# Side-chain preferences at a binding site on Immunity protein 50

A loop tryptophan is the most distinctive residue of the site examined here on Immunity protein 50, a protein from Bacteroidota. Acidic and aromatic side chains make up much of the surrounding surface, against which a helical minibinder of 74 residues was modelled. All structures and binding outcomes were predicted, and no experimental measurement supports them.

Target sequence: MQIIDNDGFLALVNSSKFNAFLTEDWEFDQLMNHFVEQMNQGHFLIWRTGYEGGTWNVDFVSERSNQESFRDFEATIEVTDCKLFLTEYSDLTMAASYPKQKIPSNHNSELYHELSNGIYSVTVRQLFNPELDDENLESKTNFEIVLKPLDAELTNQFKKVQWFE

Starting binder: MDEADLSPDEQMWARLARQHPMLFDRLKRLVRSGDGGEELRRVIDAVARTQGPRYDMPVETFIRLLEAYVRRLA

Co-folded model of the target and the binder:
């Protein structure tokens, strides 16, 4: 699936469990701390792409492809309502600022992966180096999301938004 | 510059700069390079779609206000 991102962040969201609203007048550090708290509850994963923004091809798979990744991370996420949404920073800041704004937004409402409810091991694989090889981003998978059912508890222990600083 | 001294349209950009610092840095670079073109227009159109009714204006107006604000920061 394809997503437009203007800020250099992508996220996976359990939309029914994610606490999106913060306050209208939040500071950037306050939002980053809120995101870390939400990631550790197992209903939200957010990462820095290392690029200023773009149109990203994201592929959701049950088995890792043979492509080498530039970098990856592993986490856990809970799925309820049989959907895992793909979103970006502007959706998140609108929902953080306005209690009636929802994830997904109307313009990203189709950006979800259908899967059974439960807990998943998630591997987020970035398949390109943002410093070197971005000339054909529209024709290639940029991020591969590997989802495997996990018969275990949520175990996330993030200290920061992934790959941010 | 104190945000209270800004016009309502300038306050819009000041808020965006505080809450979307990476996006605003990208916008500043696009405006300052003089090569704004289609990329700047696409990014501004995306901002206009996501910021709600308060920012319901033509894309060309957004670009003009952004250019004026960025010049004021220099």
């Amino acid at each position: 699936m394809q997503i437009i991102d203007n800020d250099g962040f992508l996220a996976l969201v359990n939309s029914s469990k994610f606490n999106a609203f913060l306050t209208e007048d939040w500071e950037f550090d306050q939002l980053m701390n809120h995101f870390v708290e939400q990631m550790n509850q197992g209903h939200f994963l957010i990462w820095r792409t290392g690029y200023e923004g773009g149109t990203w091809n994201v592929d959701f798979v049950s088995e890792r492809s043979n492509q080498e990744s530039f970098r990856d991370f592993e986490a856990t996420i809970e799925v309820t309502d049989c959907k895992l949404f793909l979103t970006e920073y502007s959706d998140l800041t609108m929902a953080a600022s306005y209690p009636k704004q929802k994830i997904p937004s109307n313009h990203n409402s189709e950006l979800y992966h259908e899967l059974s409810n439960g807990i998943y091991s998630v591997t987020v694989r970035q398949l390109f180096n943002p410093e070197l090889d971005d000339e054909n981003l529209e024709s290639k998978t940029n991020f591969e999301i590997v989802l495997k059912p996990l018969d275990a508890e949520l175990t996330n222990q993030f200290k920061k938004v992934q790959w941010f600083e | 510059m104190d945000e209270a001294d800004l016009s309502p349209d300038e306050q819009m950009w000041a808020r965006l700069a505080r809450q979307h610092p990476m996006l605003f840095d990208r916008l500043k670079r696009l405006v300052r390079s003089g090569d704004g073109g289609e990329e700047l227009r696409r990014v501004i159109d995306a901002v206009a779609r996501t910021q709600g009714p308060r920012y319901d204006m033509p894309v060309e107006t957004f670009i003009r206000l952004l250019e004026a604000y960025v010049r004021r920061l220099a």

A script chose the substitutions, all of them in the binder. Each mutant was built from and compared with the parent, meaning the best design up to that point.

## The tryptophan loop and the aromatic patch

The first mutant combined Q19→L, M22→N and E39→H. Binder Q19, in helix 1, had rested on target W26 and hydrogen-bonded to its backbone, M22 had touched target F9, and E39 had lain near the similarly charged target E52. On assessment, the mutant was predicted to underperform the parent by a wide margin. No reliable complex emerged. Leucine cannot supply glutamine's side-chain hydrogen bond, and asparagine offers little to an aromatic ring, but no one substitution could be blamed.

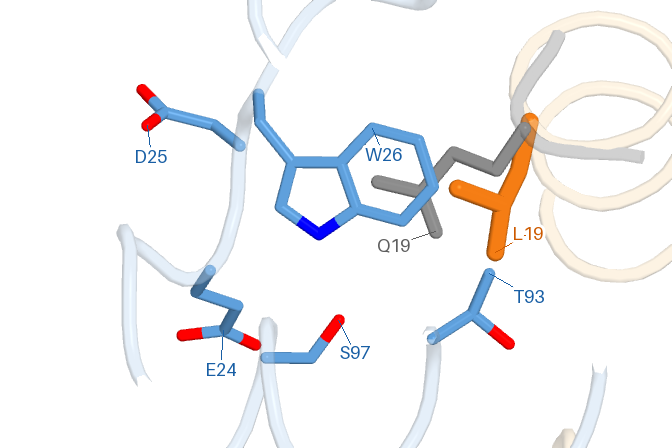
Q19→L laid onto the parent's pose near target E24, D25 and W26, with the old side chain gray, the new one orange and target residues blue. The close-ups each come from a single predicted structure, whose polar contacts are dashed; the text goes by what most predictions agree on, which may be fewer bonds.

R18→F and M22→E came next, replacing an arginine that grazed target E27 and F28 and the methionine against target F9. Relative to the parent, the pair seemed in the model to disfavor complex formation strongly. The binder found no dependable placement. A carboxylate beside aromatic rings and target D7 may have been costly, as may removing an arginine from an acidic surface.

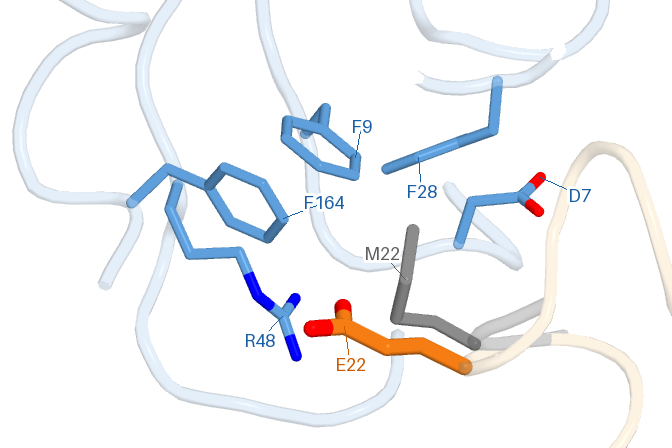
M22→E laid onto the parent's pose, with target D7, F9, F28, R48 and F164.

Q19→I was paired with L23→K, altering the contact with target W26 and a leucine that lay against target N6 and D7. The mutant was predicted to bind far less strongly than the parent. Its position on the target was unresolved. The glutamine amide had again been removed, although the long lysine might equally have been responsible.

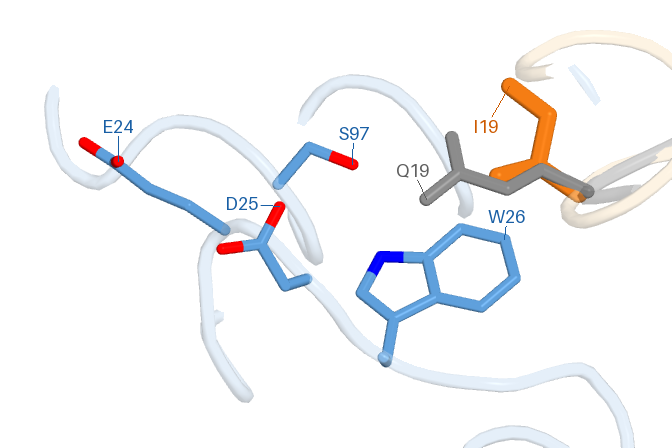
Q19→I beside target E24, D25, W26 and S97.

M22→F alone changed the helix 2 methionine that touched target F9. With this substitution, predicted binding improved, and the mutant became the parent. The new ring kept F9 and also reached target F28, R48 and F164, while binder T50 gained contact with target H107. A broad, flat side chain probably covered this largely aromatic patch more fully than methionine had.

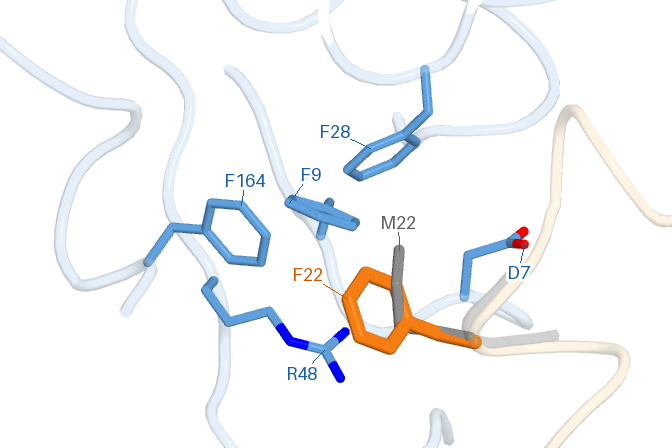
M22→F among target D7, F9, F28, R48 and F164.

F22→K and R54→Y then replaced that ring and a helix 3 arginine lying against target M94. Together they presumably made the binder far inferior to the parent in computed binding. No credible pose was obtained. Loss of the aromatic packing was a plausible cause, but the tyrosine's share remained unknown.

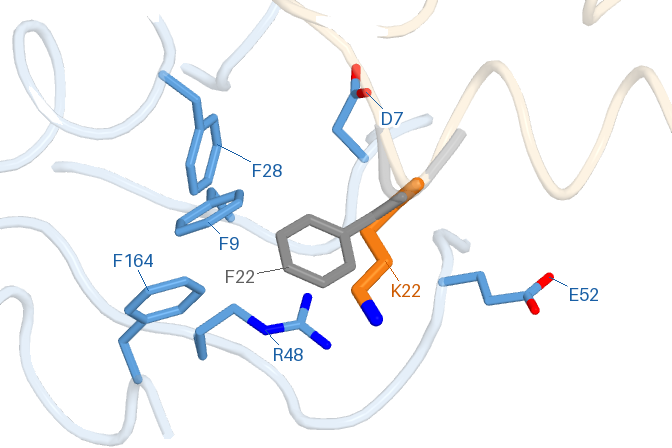
F22→K with target F9, F28, R48, E52 and F164.

## Helix 3 and its neighbors

V47→I enlarged a side chain that only brushed target N6. In its presence, modelled binding appeared essentially unaffected, and the parent was retained. Isoleucine touched N6 just as lightly, and contact with target H107 passed from binder T50 to R49. The extra carbon apparently found little to do.

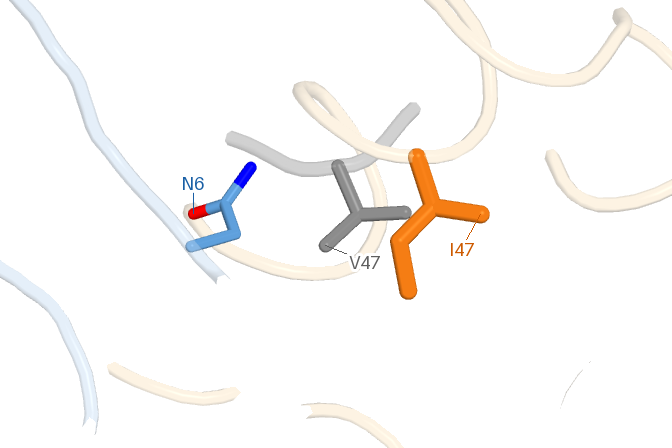
V47→I next to target N6.

R54→W, tested alone, removed the arginine against target M94. The mutant was predicted to underperform the parent. Tryptophan made no lasting contact with the target, and binder T50 lost H107. A flexible, positive side chain probably suited the edge of this acidic site better than a rigid ring.

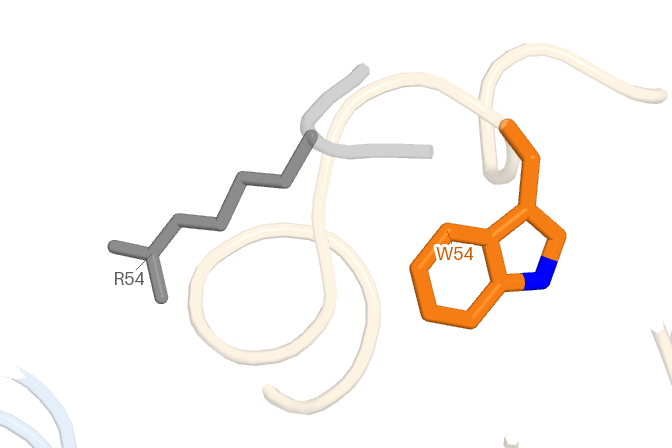
R54→W, with the old binder laid onto the new pose and no target residue near enough to draw.

L23→F and Y55→W enlarged a leucine that now only skimmed target N6 and D7 and a tyrosine with no consistent target contact. In the prediction, the pair seemed to disfavor complex formation relative to the parent. F23 lay against N6 but no longer reached D7, and W55 remained unengaged. Bulk may have suited this polar loop poorly, or the tryptophan may have disturbed the binder itself.

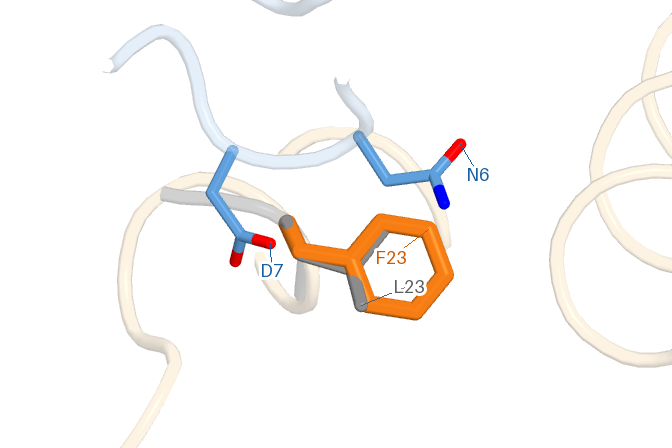
L23→F beside target N6 and D7.

Q51→L removed a glutamine that hydrogen-bonded to target S90. The mutant was expected to bind more strongly than the parent and took its place. Leucine settled against target S90 and M94, and binder T50 gained a hydrogen bond to target N6. Nonpolar contact with the methionine was apparently worth more than the lost bond, which water could readily replace.

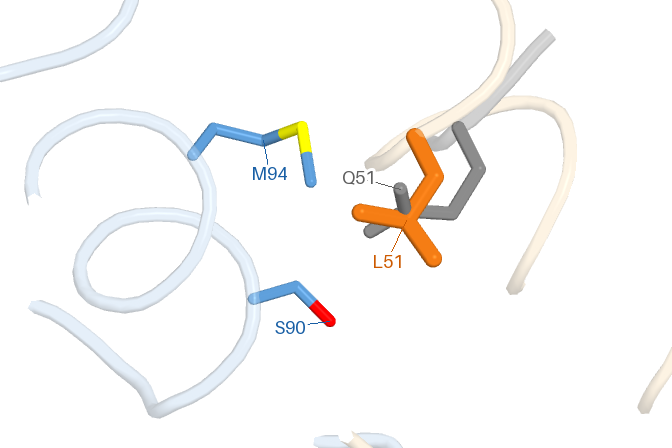
Q51→L with target S90 and M94.

## The tryptophan loop and the asparagine loop

Q19→Y altered only the glutamine that lay on target W26 and bonded to its backbone. Here predicted binding became much worse. Tyrosine kept the W26 contact and the main-chain bond to target Y89, but its side chain bonded to target D25 instead. Binder H20 gained contacts with target D7 and S90, whereas R15 lost target E24 and D25, and L51 lost S90. As with leucine and isoleucine, the amide was missing, suggesting that glutamine's shape and bonding helped seat helix 1.

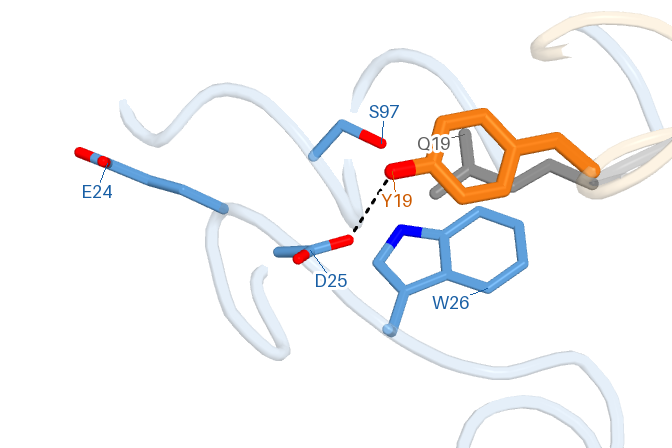
Q19→Y near target E24, D25, W26 and S97.

L23→G, T50→S and G52→H were introduced together. Binder L23 had grazed target N6 and D7, T50 had bonded to N6 and touched target H107, and G52 had no regular partner. In terms of predicted binding, the combination made the binder superior to the parent, and all three were carried forward.

The G23 backbone now hydrogen-bonded to target N6 and D7, and S50 to target E88, D91 and H107, while H52 stayed uninvolved. Binder R26 and L27 engaged N6 and F22 reached D7, although salt bridges from R18 to target E27 and from R26 to target E52 disappeared. The smaller residues probably allowed a closer approach, but this mutant could not apportion the credit.

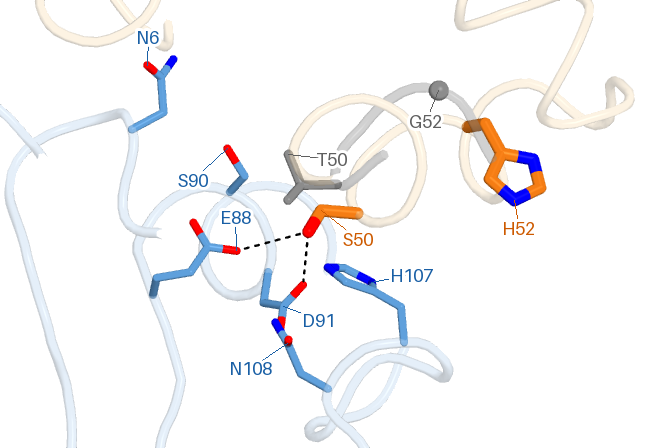
T50→S and G52→H, with target N6, E88, S90, D91 and H107.

## Peripheral positions

M12→R changed a helix 1 residue without persistent target contact. With arginine present, computed binding appeared greatly diminished. R12 found no partner either, yet the binder shifted, separating F22 from target D7 and breaking the bonds from G23 and R26 to target N6. The effect was presumably indirect, perhaps through the packing of the binder's own helices.

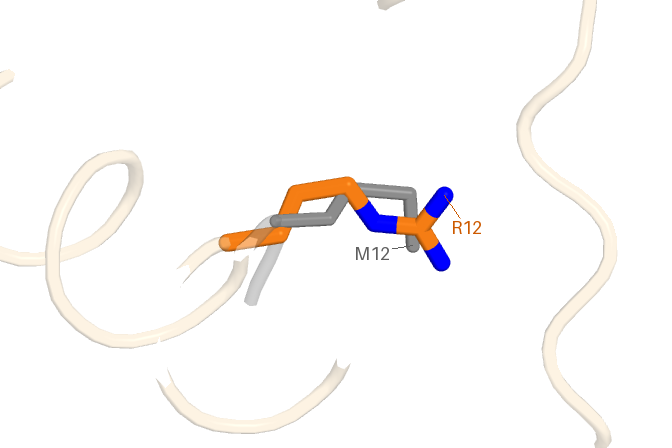
M12→R, with no target residue close enough to be shown.

E38→A removed a helix 3 charge that likewise had no stable partner on the target. This mutant was predicted to perform like the parent and was not adopted. Alanine also stayed clear of the target, consistent with a position that contributed little to the interface.

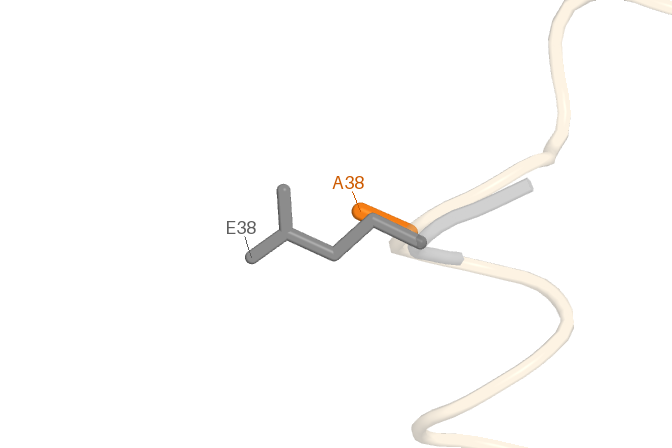
E38→A, with no target residue within drawing range.

## The histidine region

A48→L and R49→V replaced an alanine outside the interface and an arginine resting on target H107. Compared with the parent, they seemed to disfavor formation of the modelled complex. V49 kept H107 and L48 made no steady contact. Binder H20 gained target D7 and S50 gained target N6, but F22 lost D7, and G23 and R26 lost their bonds to N6. Leucine may have crowded the helices, although the substitutions were not separated.

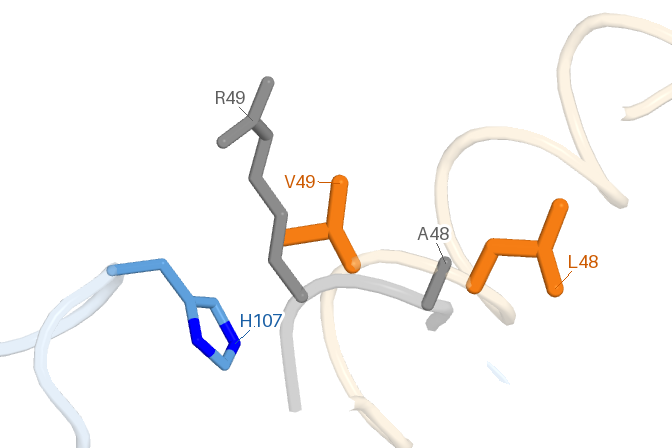
A48→L and R49→V near target H107.

S50→T restored threonine where serine had touched target S90 and bonded to target E88, D91 and H107. The mutant was predicted to bind less strongly than the parent. Only the S90 contact survived, and the backbone of binder A46 also lost its bond to H107. Threonine's methyl group probably kept the hydroxyl from its partners. This reversal supported a contribution from serine itself to the earlier gain.

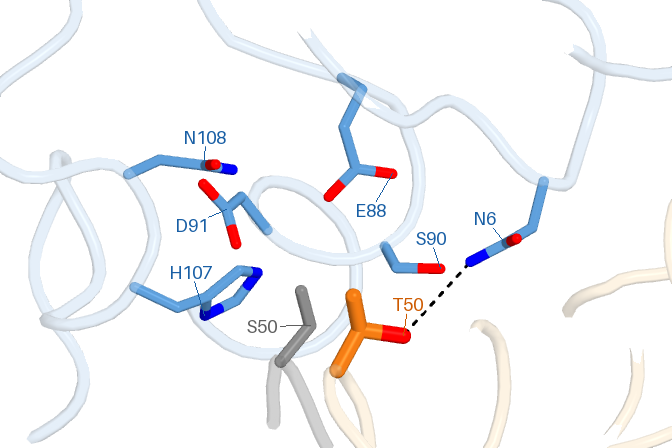
S50→T among target N6, E88, S90, D91 and H107.

## The face of helix 2

F22→R replaced the ring that contacted target D7, F9, F28, R48 and F164. Predicted binding stayed about where it was, and phenylalanine was kept. Arginine retained only D7 and lay near the positive target R48, while binder H20 gained target S90 and P21 lost target F28. The contacts did not explain this tolerance, though attraction to D7 may have compensated. Charge alone therefore seemed insufficient to explain the earlier results at this position.

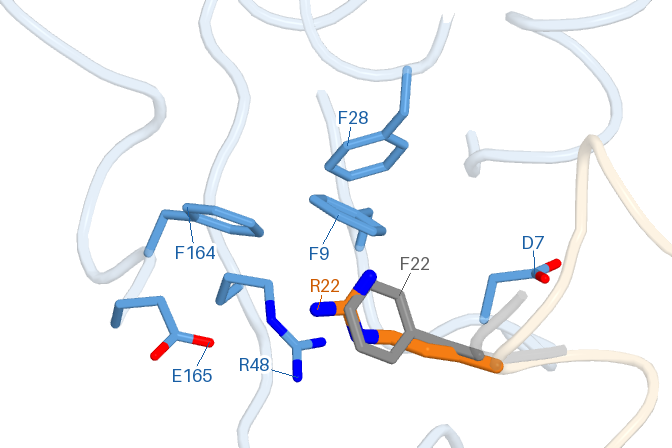
F22→R with target D7, F9, F28, R48 and F164.

L27→E put a carboxylate in place of a leucine lying against target N6. By prediction, it made the binder markedly inferior to the parent. The complex could not be modelled with confidence. A negative charge near target D5 and D7 was probably unfavorable, and the leucine may also have supported the binder's fold.

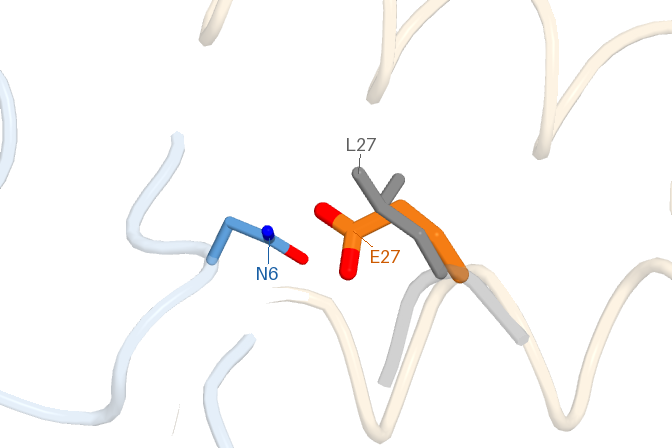
L27→E laid onto the parent's pose beside target N6.

## The methionine surface

V43→I and L51→F enlarged residues that touched target N6 and S90, respectively. In their presence, predicted binding appeared enhanced, and this mutant became the parent. I43 kept N6, and F51 lay against target M94. The backbones of binder S50 and R54 gained bonds to target Q101, and H20 reached target D7, while P21 lost target F28. Aromatic rings pair well with methionine, which may have helped, but neither substitution was tested alone.

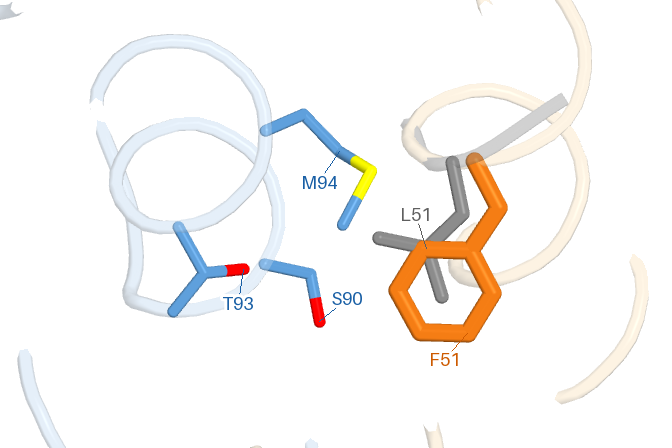
L51→F near target S90, T93 and M94.

F22→K, F51→W and P53→I replaced the ring on the target's aromatic patch, the ring on target M94 and a proline touching target Q101. The mutant was predicted to fall far short of the parent. It had no trustworthy pose. Lysine at 22 had appeared in a similar result before, but again in company, and the larger ring or the loss of proline could also have been responsible.

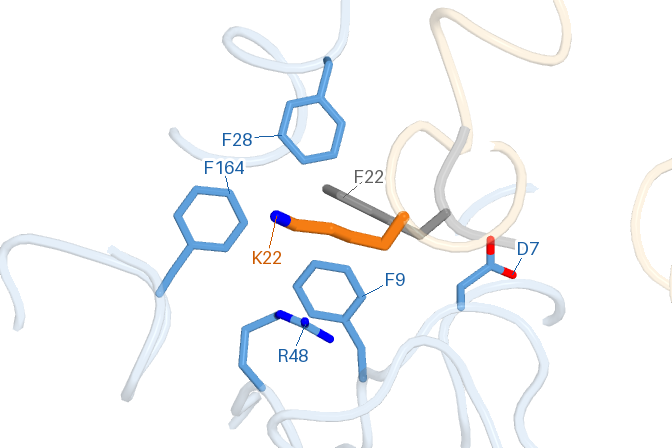
F22→K with target D7, F9, F28, R48 and F164.

## The resulting interface

The best design overall carried M22→F, L23→G, V43→I, T50→S, Q51→F and G52→H. Its modelled interface was confident, and it was predicted to bind far better than the starting binder.

Final binder: MDEADLSPDEQMWARLARQHPFGFDRLKRLVRSGDGGEELRRIIDAVARSFHPRYDMPVETFIRLLEAYVRRLA

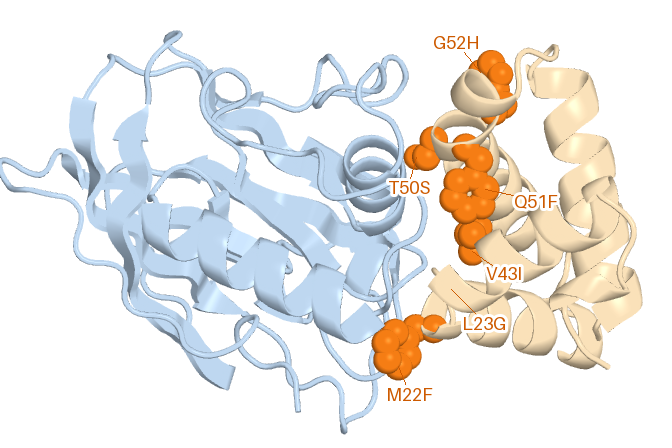
The whole final complex, with the target pale blue, the binder pale orange and side chains differing from the start as orange spheres.

The predictions favored glutamine at binder position 19 against target W26, and phenylalanine at 22 on the patch formed by target F9, F28, R48 and F164, although arginine did about as well there. At the target's N6–D7 loop they favored a close approach, with glycine at 23 (tested only in combination), leucine at 27 and an arginine at 26 available for hydrogen bonding. Helix 3 was best served by serine at 50, bonding to target D91 and H107, and by leucine or phenylalanine at 51 against target M94. Binder H20 against target Y89 and T93 was never varied, nor were R15 and R29 facing target glutamates, so their importance was inferred only from the models.

The predictions argued against tyrosine at binder position 19, glutamate at 27, threonine at 50, tryptophan at 54 and arginine at 12, even though that last position lay outside the interface. Aliphatic residues at 19, lysine, glutamate or asparagine at 22, and large residues at 23 were also suspect, but on the weaker evidence of combined substitutions.